Replacements in an antibody Fv directed at flagellar protein FliT

The antibody covers a helical surface of FliT, a flagellar protein from Eubacteriales. On this surface a tryptophan, a tyrosine and several leucines lie among charged and polar side chains, many of them glutamates. The structures and binding effects described here come from a prediction model and are presumably fair estimates, but none has been measured.

Target sequence: MVSCDGILELLKEAASKRIEQILLAEWREKKDFYQREGQRRDELLGRLNDVEKQLFEEYMETILEGNNEKELAIYQNGFLDGIYAAKTIQNMKKN

Starting Fv: VH: QVQLVQSGAEVKKPGASVKVSCKAFGYTFTNYFMHWVRQAPGQGLEWVGWINPRYGVTRYAQKFQGRVTMTRDTSISTAYMELSRLRSDDTAVYYCARDSRYFSLYWDSWGQGTMVTVSS VL: DIQMTQSPSSVSASVGDRVTIACQASQYDGYSYNWYQQRPGKAPQLLIYAASHLKSGVPSRFSGSGSGTDFTLTINSLQPEDFATYYCQQFDPEPITFGGGTKLEIK

Backbone model:
Amino acid sequence: MVSCDGILELLKEAASKRIEQILLAEWREKKDFYQREGQRRDELLGRLNDVEKQLFEEYMETILEGNNEKELAIYQNGFLDGIYAAKTIQNMKKN
Amino acid sequence: QVQLVQSGAEVKKPGASVKVSCKAFGYTFTNYFMHWVRQAPGQGLEWVGWINPRYGVTRYAQKFQGRVTMTRDTSISTAYMELSRLRSDDTAVYYCARDSRYFSLYWDSWGQGTMVTVSS
Amino acid sequence: DIQMTQSPSSVSASVGDRVTIACQASQYDGYSYNWYQQRPGKAPQLLIYAASHLKSGVPSRFSGSGSGTDFTLTINSLQPEDFATYYCQQFDPEPITFGGGTKLEIK
């Protein structure tokens, strides 16, 4: 039997795995964009000195951390909005 | 600077298991996929699978499905690959490599390799 | 699965020579492929991504070309450090596959 804390952990893991699937599918549909993105990043890094490269990498890592939190929040709220929308439609049918 | 440091060489008998580690330095471990690739002596490169360290999601090449398990410990920024029921043809150098698919389409850092020898 | 056919499997050449290595995918997957160099006893290192783009820090004597299923790596004016094995790589769909390698040896 999964504890209450264990249930919350499983729900977060499931949401995170679903988000990754969505992002990977988007990546595969936008092949040219992501190849061009990688090229532009590599060109920039090739022009930076060691200090500037470190600052850039730290900036990008901060952005990634923030994006992970935003993605989870967006998914969870979209899920709740979907429940609300379905319930609203069901109530309209009763009236 | 980005660096991947792998565990030392291993000698195993057929039927045993091996667990190779790959410790990440110089970047946020959970932001990048980690691939595992092997290379038998005198042979080419063979993809084993990947793990997303943030979520623990894995994909394995079909050839290894059922024998390989990829895990990680995010508290020490370390990825693991365990291969079970070893055979002599599993003798190879095993590499970890960092993938930044979300920012690039190539593997930009490789571990030094771990030699796994399987012999009777 | 996409099979990557790399030719030749080995080349003997001298310092200063020009060498061309070919790579052909069994089907087009919408991507341009990568090239890696592996010196003896070392891990592979990226040379070229997206068929023709040199990774920063890679000498300009390396170049890549091609599209669709046919790609080439060219090394102009070989240097002693270029004697290594070269691999092309496709990265989607899974399984990720490499060419069989081209070993470049001193003549």

Residues are numbered sequentially along each chain. Initially the heavy chain reaches target Glu20, Trp27 and the stretch from Met60 to Asn68, while the light chain meets target residues from Trp27 to Asp42.

1. Heavy-chain Phe103Tyr adds a hydroxyl to a CDR-H3 ring that rests against target Arg41, Met60 and Leu64. The replacement is predicted to be harmless but brings no gain, and it is not kept. The tyrosine only grazes target Tyr34, so the original packing may be dispensable in this design.

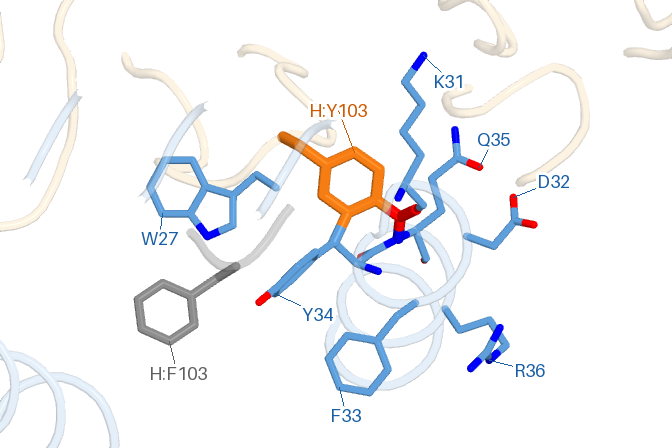
Heavy-chain Phe103Tyr is overlaid in the mutant's pose, with the old side chain gray, the new one orange, and target residues including Trp27, Tyr34 and Gln35 blue. The close-ups each come from a single predicted structure, whose polar contacts are dashed; a bond that most other predictions lack is treated as absent in the text.

2. Heavy-chain Asn52Phe/Arg101Asn/Leu105Pro is combined with light-chain Pro93Leu. Asn52 hydrogen-bonds to target Glu20, Arg101 and Leu105 lie against target Trp27, and Leu105 also meets target Tyr34 and Gln35. Pro93 has no stable contact. The mutant is predicted to impair binding, and the starting design stays. Its placement is too uncertain to reveal new contacts or single out a responsible replacement.

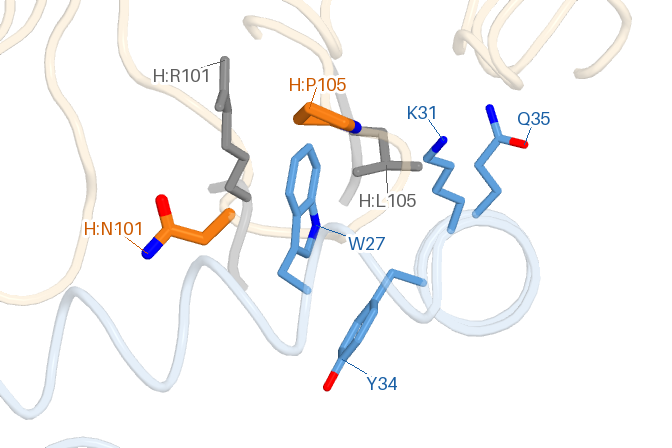
Heavy-chain Arg101Asn/Leu105Pro is superimposed on the earlier pose beside target Trp27, Lys31, Tyr34 and Gln35.

3. Heavy-chain Phe33Tyr alters a CDR-H1 ring lying on target Glu20 and Leu24, while light-chain Asp92Leu removes a CDR-L3 acid that touches target Trp27 and pairs with Arg28. Predicted binding is about the same, and neither is adopted. Tyr33 hydrogen-bonds to target Glu20 and Leu92 still meets target Trp27, but the light-chain salt bridges to Arg28 disappear. A gain and a loss may cancel.

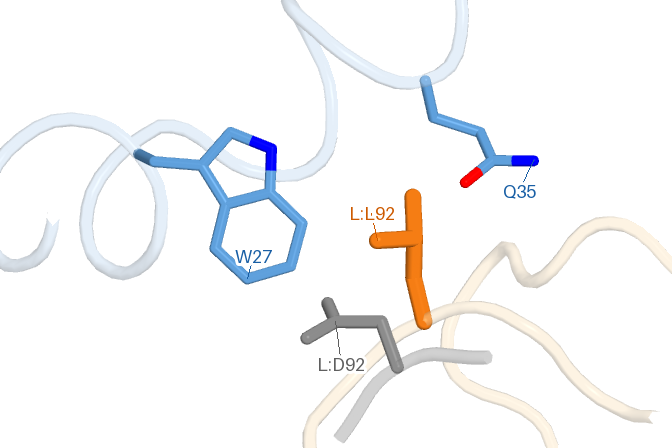
Light-chain Asp92Leu is overlaid in the mutant's pose with target Trp27 and Gln35.

4. Heavy-chain Phe103Asn and light-chain Tyr31Gln exchange rings for amides. The first ring contacts target Arg41, Met60 and Leu64, and the second, in CDR-L1, contacts target Lys31 and Gln35. The pair is predicted to be neutral and is set aside. No reliable pose emerges to explain this tolerance.

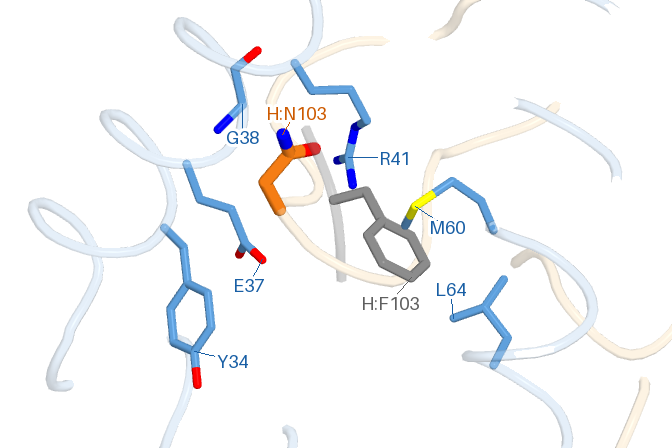
Heavy-chain Phe103Asn appears among target residues including Glu37, Arg41, Met60 and Leu64.

5. Heavy-chain Phe103Leu puts an aliphatic side chain in place of the same CDR-H3 ring. It comes with light-chain Ser56Leu in CDR-L2, where the serine backbone hydrogen-bonds to target Asp42. Binding is predicted to change little, so the starting design remains. The model again cannot place the mutant with confidence.

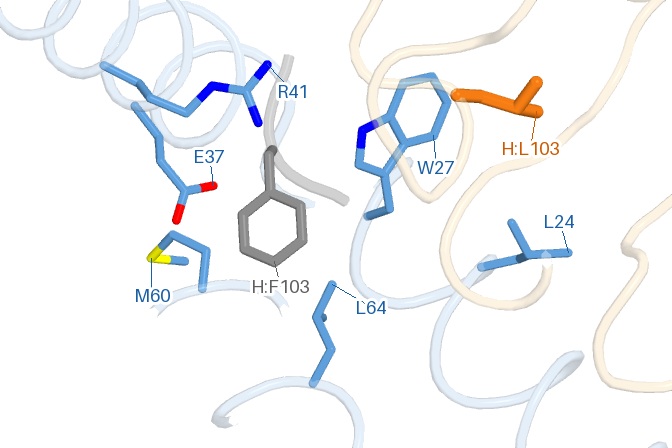
Heavy-chain Phe103Leu is superimposed on the earlier pose near target Trp27, Arg41, Met60 and Leu64.

6. Light-chain Ser32Asp introduces a charge at a CDR-L1 position whose backbone hydrogen-bonds to target Gln35. It is predicted to be neither helpful nor harmful and is not retained. The aspartate only brushes Gln35, and heavy-chain Leu105 leaves target Trp27, suggesting that neither contact is essential.

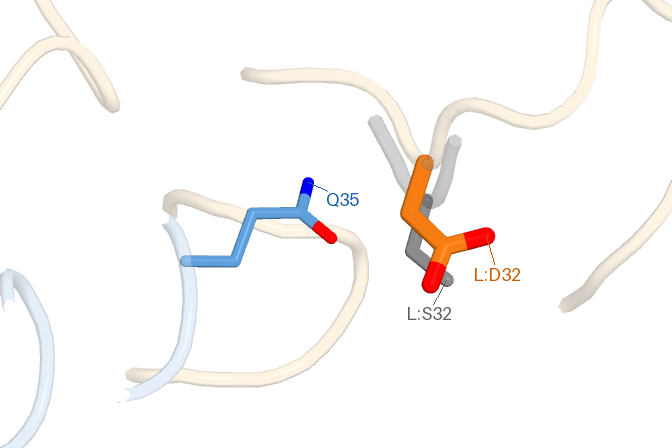
Light-chain Ser32Asp is shown beside target Gln35.

7. Heavy-chain Arg101Asn, now alone, shortens a CDR-H3 residue that lies against target Trp27 and bonds to it through the backbone. Predicted binding holds level, and the arginine stays. Asn101 has no lasting contact, but heavy-chain Phe103 moves from target Met60 and Leu64 onto Trp27, which may compensate.

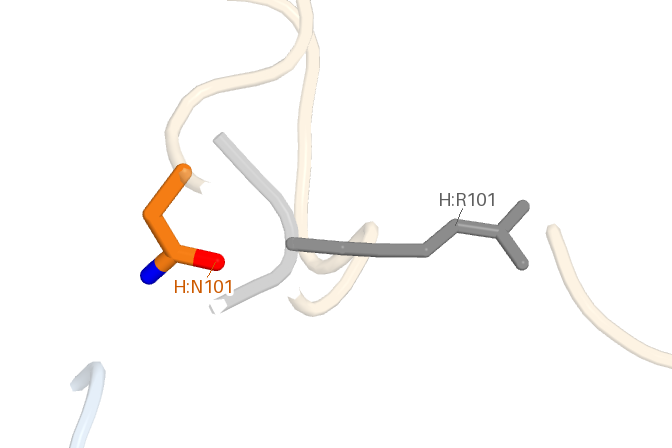
Heavy-chain Arg101Asn is overlaid in the mutant's pose, with no target residue near enough to draw.

8. Heavy-chain Asn52His changes the CDR-H2 partner of target Glu20, and light-chain Gly30Asp changes a CDR-L1 residue that skims target Lys31. The mutant is predicted to bind much as before and is dropped. Neither new residue holds a steady contact, and light-chain Glu94 loses its salt bridge to target Arg28. The contacts do not explain why these losses are tolerated.

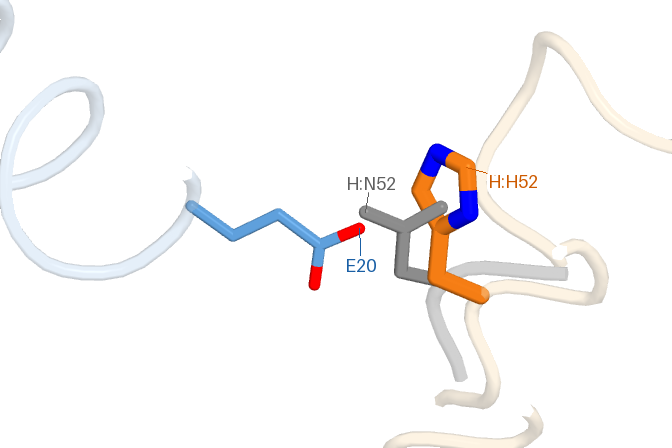
Heavy-chain Asn52His is shown with target Glu20.

9. Heavy-chain Tyr102Phe/Tyr106Gln replaces two loosely engaged CDR-H3 tyrosines. The first brushes target Glu20, Leu23, Tyr34 and Glu37, and the second target Gly38, Arg41 and Asp42. The pair is predicted to improve binding, making this the best design so far. Phe102 only grazes target Tyr34 and Glu37, and Gln106 has no stable partner, but light-chain Tyr31 gains contact with target Asp32 and a backbone hydrogen bond to Gln35. The benefit may be indirect, with smaller side chains letting the loops settle differently, and cannot be assigned to either replacement.

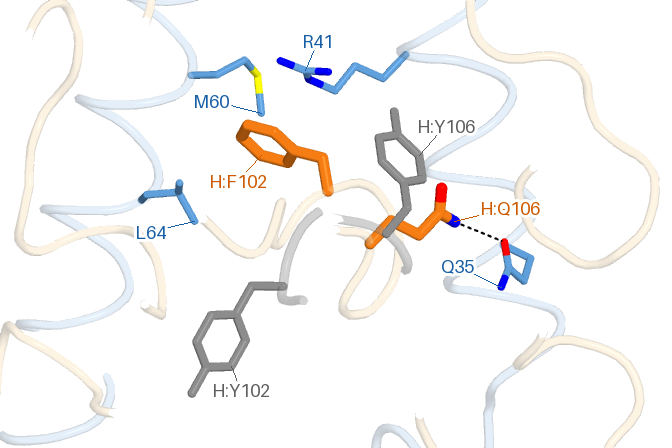
Heavy-chain Tyr102Phe/Tyr106Gln is overlaid in the mutant's pose with target Gln35, Arg41, Met60 and Leu64.

10. Heavy-chain Arg54Tyr replaces a CDR-H2 arginine that now forms a salt bridge with target Glu65 and leans on Asn68. The replacement is predicted to strengthen binding and is carried forward. Tyr54 keeps the Asn68 contact, while heavy-chain Asn31 gains hydrogen bonds to target Glu61, Asn68 and the backbone of Glu65. The ring may seat neighbouring CDR-H1 against this helix well enough to outweigh the lost charge pair.

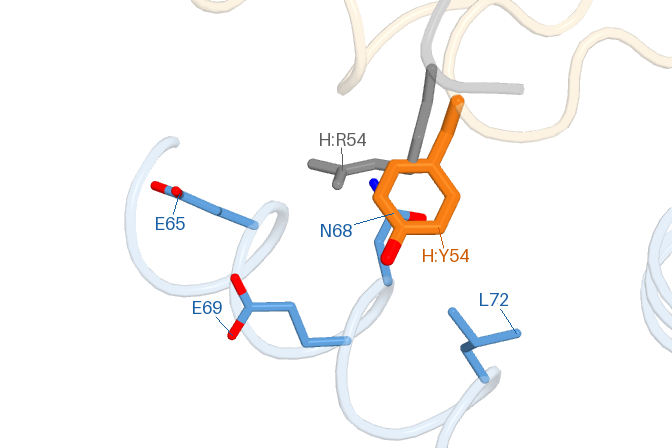
Heavy-chain Arg54Tyr appears with target Glu65, Asn68, Glu69 and Leu72.

11. Heavy-chain Phe33Tyr is paired with light-chain Gly30Asp. At this stage Phe33 makes only slight contact with target Glu20, and Gly30 has no consistent partner. The combination is predicted to be helpful, and both replacements are kept. The Tyr33 hydrogen bond to target Glu20 appears as in mutant 3, while heavy-chain Arg101 loses a salt bridge to that glutamate. Asp30 just reaches target Lys31. A hydroxyl facing an acid and an acid near a lysine are both plausible gains, although each previously appeared in a neutral pair and neither is tested alone.

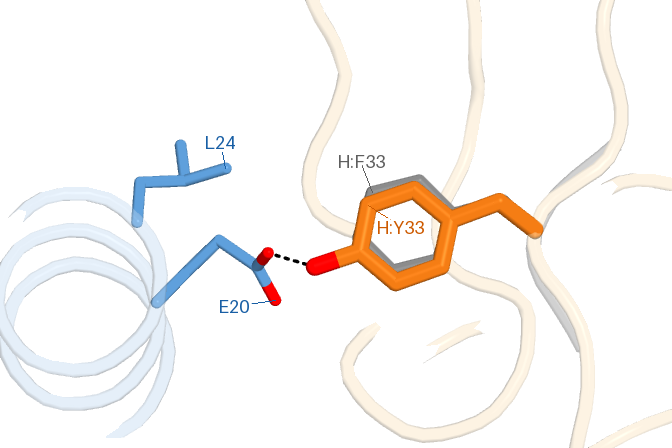
Heavy-chain Phe33Tyr is shown beside target Glu20 and Leu24.

12. Heavy-chain Asn31Ser/Phe103Tyr alters two residues that touch target Leu64. Asn31 also hydrogen-bonds to target Glu61 and Asn68, while Phe103 meets target Glu37 and Met60 and shares a backbone hydrogen bond with Gly38. This mutant is predicted to weaken binding and is discarded. Ser31 retains only target Leu64, Tyr103 retains only target Glu37, and heavy-chain Tyr32 loses its bond to target Glu61. Serine may be too short to sustain the network, since Phe103Tyr alone is neutral, albeit in the starting design.

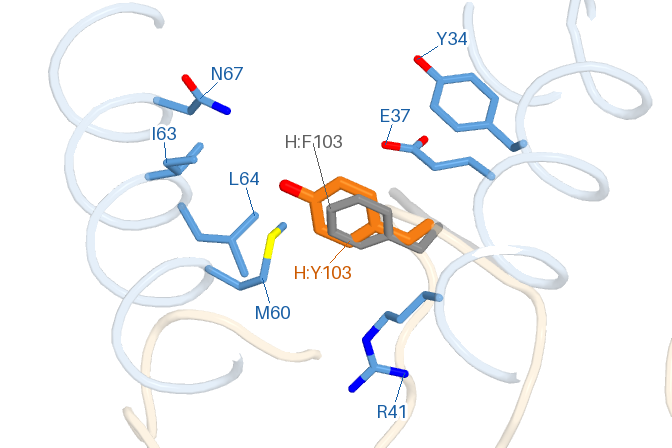
Heavy-chain Phe103Tyr appears among target residues including Tyr34, Glu37, Arg41 and Leu64.

13. Heavy-chain Thr30Ser/Tyr54Ile changes two neighbours of target Asn68, which the threonine brushes and the tyrosine rests against. The pair is predicted to be harmful and is not kept. Ile54 still meets target Asn68 and Ser30 grazes target Leu64, but heavy-chain Thr28 and Asn31 lose hydrogen bonds to target Glu61. Heavy-chain Tyr32 gains bonds to target Arg41 and Glu57. CDR-H1 seems to shift unfavourably, through either replacement or both.

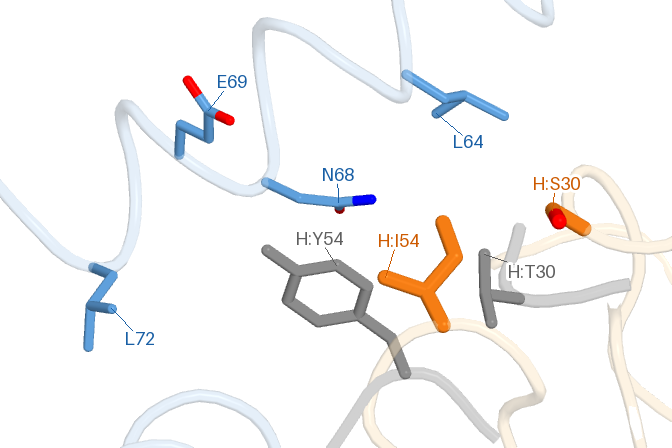
Heavy-chain Thr30Ser/Tyr54Ile is shown with target Leu64, Asn68, Glu69 and Leu72.

14. Heavy-chain Asn31Leu/Phe102Asn removes the amide bonded to target Glu61 and Asn68, along with a ring now lying on target Leu23 and Tyr34. Binding is predicted to be essentially unchanged, and mutant 11 remains the best design so far. Asn102 finds no stable partner, while Leu31 lies along target Glu61, Leu64 and Glu65. This broader packing may substitute for hydrogen bonds in a way that serine cannot.

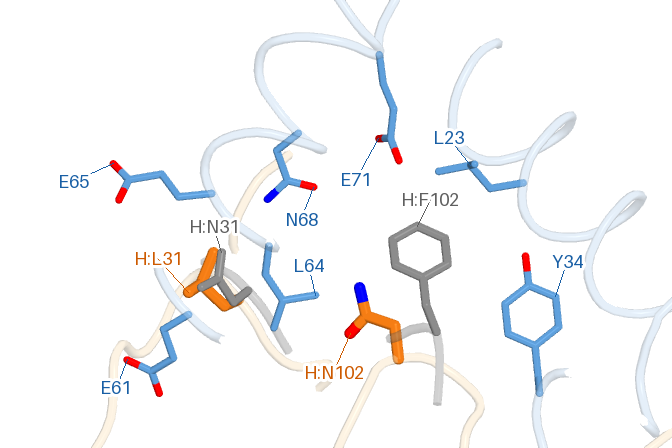
Heavy-chain Asn31Leu/Phe102Asn appears near target Leu23, Tyr34, Glu61, Leu64 and Glu65.

15. Heavy-chain Thr28Ile/Phe103Tyr/Leu105Asn is combined with light-chain Asp29Ile. Thr28 in CDR-H1 hydrogen-bonds to target Glu61, Phe103 contacts target Glu37, Gly38, Met60 and Leu64, and Leu105 rests on target Trp27. Asp29 has no persistent contact. The set is predicted to improve binding, and all four are carried forward. Ile28 keeps the backbone bond and lies against target Glu61 and Glu65, while Tyr103 fits among target Glu37, Gly38, Arg41 and Leu64. Asn105 hardly reaches target Trp27, and Ile29 stays unengaged. Heavy-chain Arg101 gains packing on target Leu24 and Trp27, and heavy-chain Ser104 bonds to the backbone of target Gln35. A closer fit of both heavy-chain loops is a likely reason, but no single replacement can be credited.

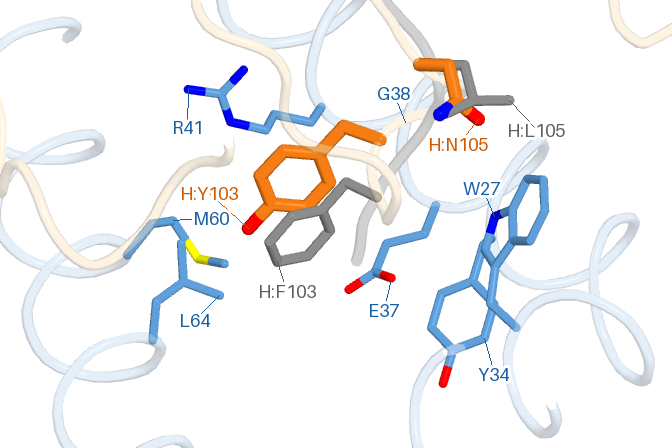
Heavy-chain Phe103Tyr/Leu105Asn is shown among target residues including Trp27, Glu37, Gly38, Arg41 and Leu64.

16. Heavy-chain Tyr103Leu removes the ring between target Glu37, Gly38, Arg41 and Leu64. Light-chain Asp92Pro removes an acid that touches target Trp27 and now pairs with both Arg28 and Lys31. Together they are predicted to weaken binding greatly, and both are rejected. Leu103 moves to target Trp27, Pro92 holds no contact, and heavy-chain Arg101 and Phe102 release target Leu24 and Tyr34, respectively. Leucine at either position appears in an earlier neutral mutant, so the penalty may reflect proline's backbone constraint or a greater reliance on these sites in the current design.

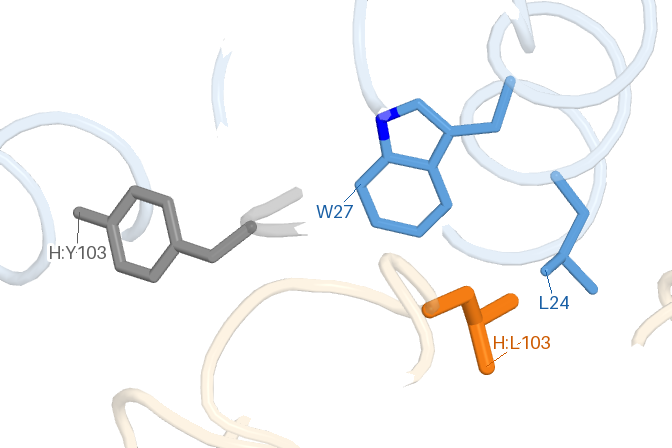
Heavy-chain Tyr103Leu is overlaid in the mutant's pose beside target Leu24 and Trp27.

17. Heavy-chain Val57Leu lengthens a CDR-H2 side chain that sits against target Ser16, Lys17 and Glu20. It is predicted to impair binding, so valine stays. Leucine touches the same residues, but heavy-chain Trp50, Asn52 and Tyr55 lose contacts with target Leu24, Glu20 and Glu71, respectively. The extra bulk probably displaces the rest of the loop.

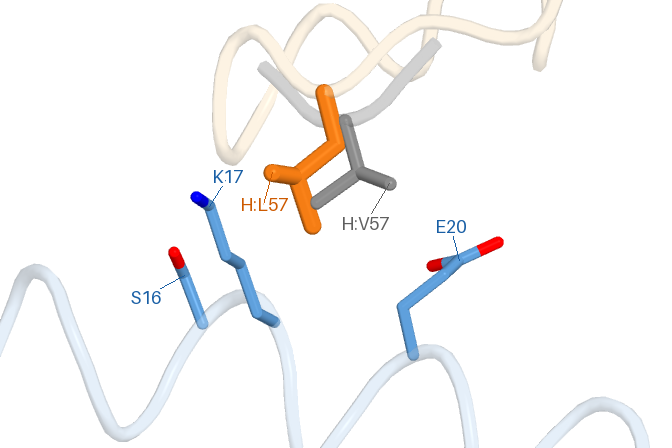
Heavy-chain Val57Leu appears with target Ser16, Lys17 and Glu20.

Mutant 15 is the best design overall. It carries heavy-chain Thr28Ile/Phe33Tyr/Arg54Tyr/Tyr102Phe/Phe103Tyr/Leu105Asn/Tyr106Gln and light-chain Asp29Ile/Gly30Asp. It is predicted to bind far better than the starting design, and its interface is modelled with moderate confidence.

Final Fv: VH: QVQLVQSGAEVKKPGASVKVSCKAFGYIFTNYYMHWVRQAPGQGLEWVGWINPYYGVTRYAQKFQGRVTMTRDTSISTAYMELSRLRSDDTAVYYCARDSRFYSNQWDSWGQGTMVTVSS VL: DIQMTQSPSSVSASVGDRVTIACQASQYIDYSYNWYQQRPGKAPQLLIYAASHLKSGVPSRFSGSGSGTDFTLTINSLQPEDFATYYCQQFDPEPITFGGGTKLEIK

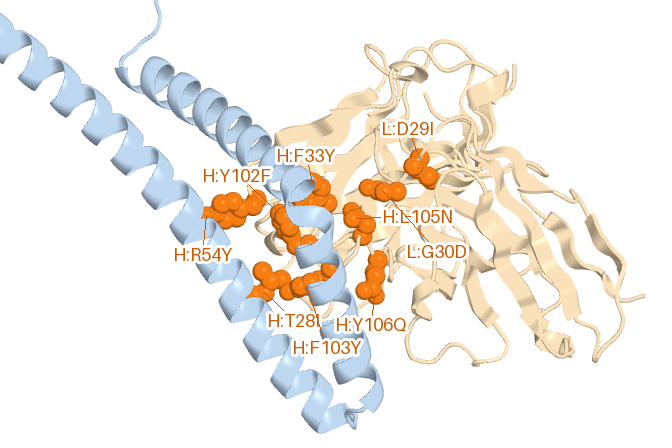
The whole final complex shows the target in pale blue and the binder in pale orange, with side chains that differ from the start as orange spheres.

The predictions favour a binder that holds CDR-H1 against target Glu61 to Asn68, with hydrogen bonds from heavy-chain Asn31, Tyr32 and the backbone of Ile28. They prefer tyrosine at heavy-chain position 54, the only gain traced to a single replacement, even over an arginine that pairs with this acidic helix. Around target Glu20, the favoured design offers hydrogen-bond donors at heavy-chain positions 33 and 52 and a compact valine at 57. In the centre, the long heavy-chain Arg101 and aromatic rings at 102 and 103 cover target Leu24, Trp27, Tyr34 and Leu64, although the value of any one side chain there appears to depend on its neighbours. Light-chain acids at 30 and 92 meet the basic patch of target Arg28 and Lys31, and light-chain Tyr49, Lys55 and Ser56 supply polar partners for target Asp42.

The predictions disfavour enlarging heavy-chain Val57 to leucine, and combinations that strip hydrogen bonds from target Glu61 without packing against it instead. Once the central contacts are established, they weigh most strongly against exchanging the heavy-chain 103 ring and the light-chain 92 acid together for leucine and proline.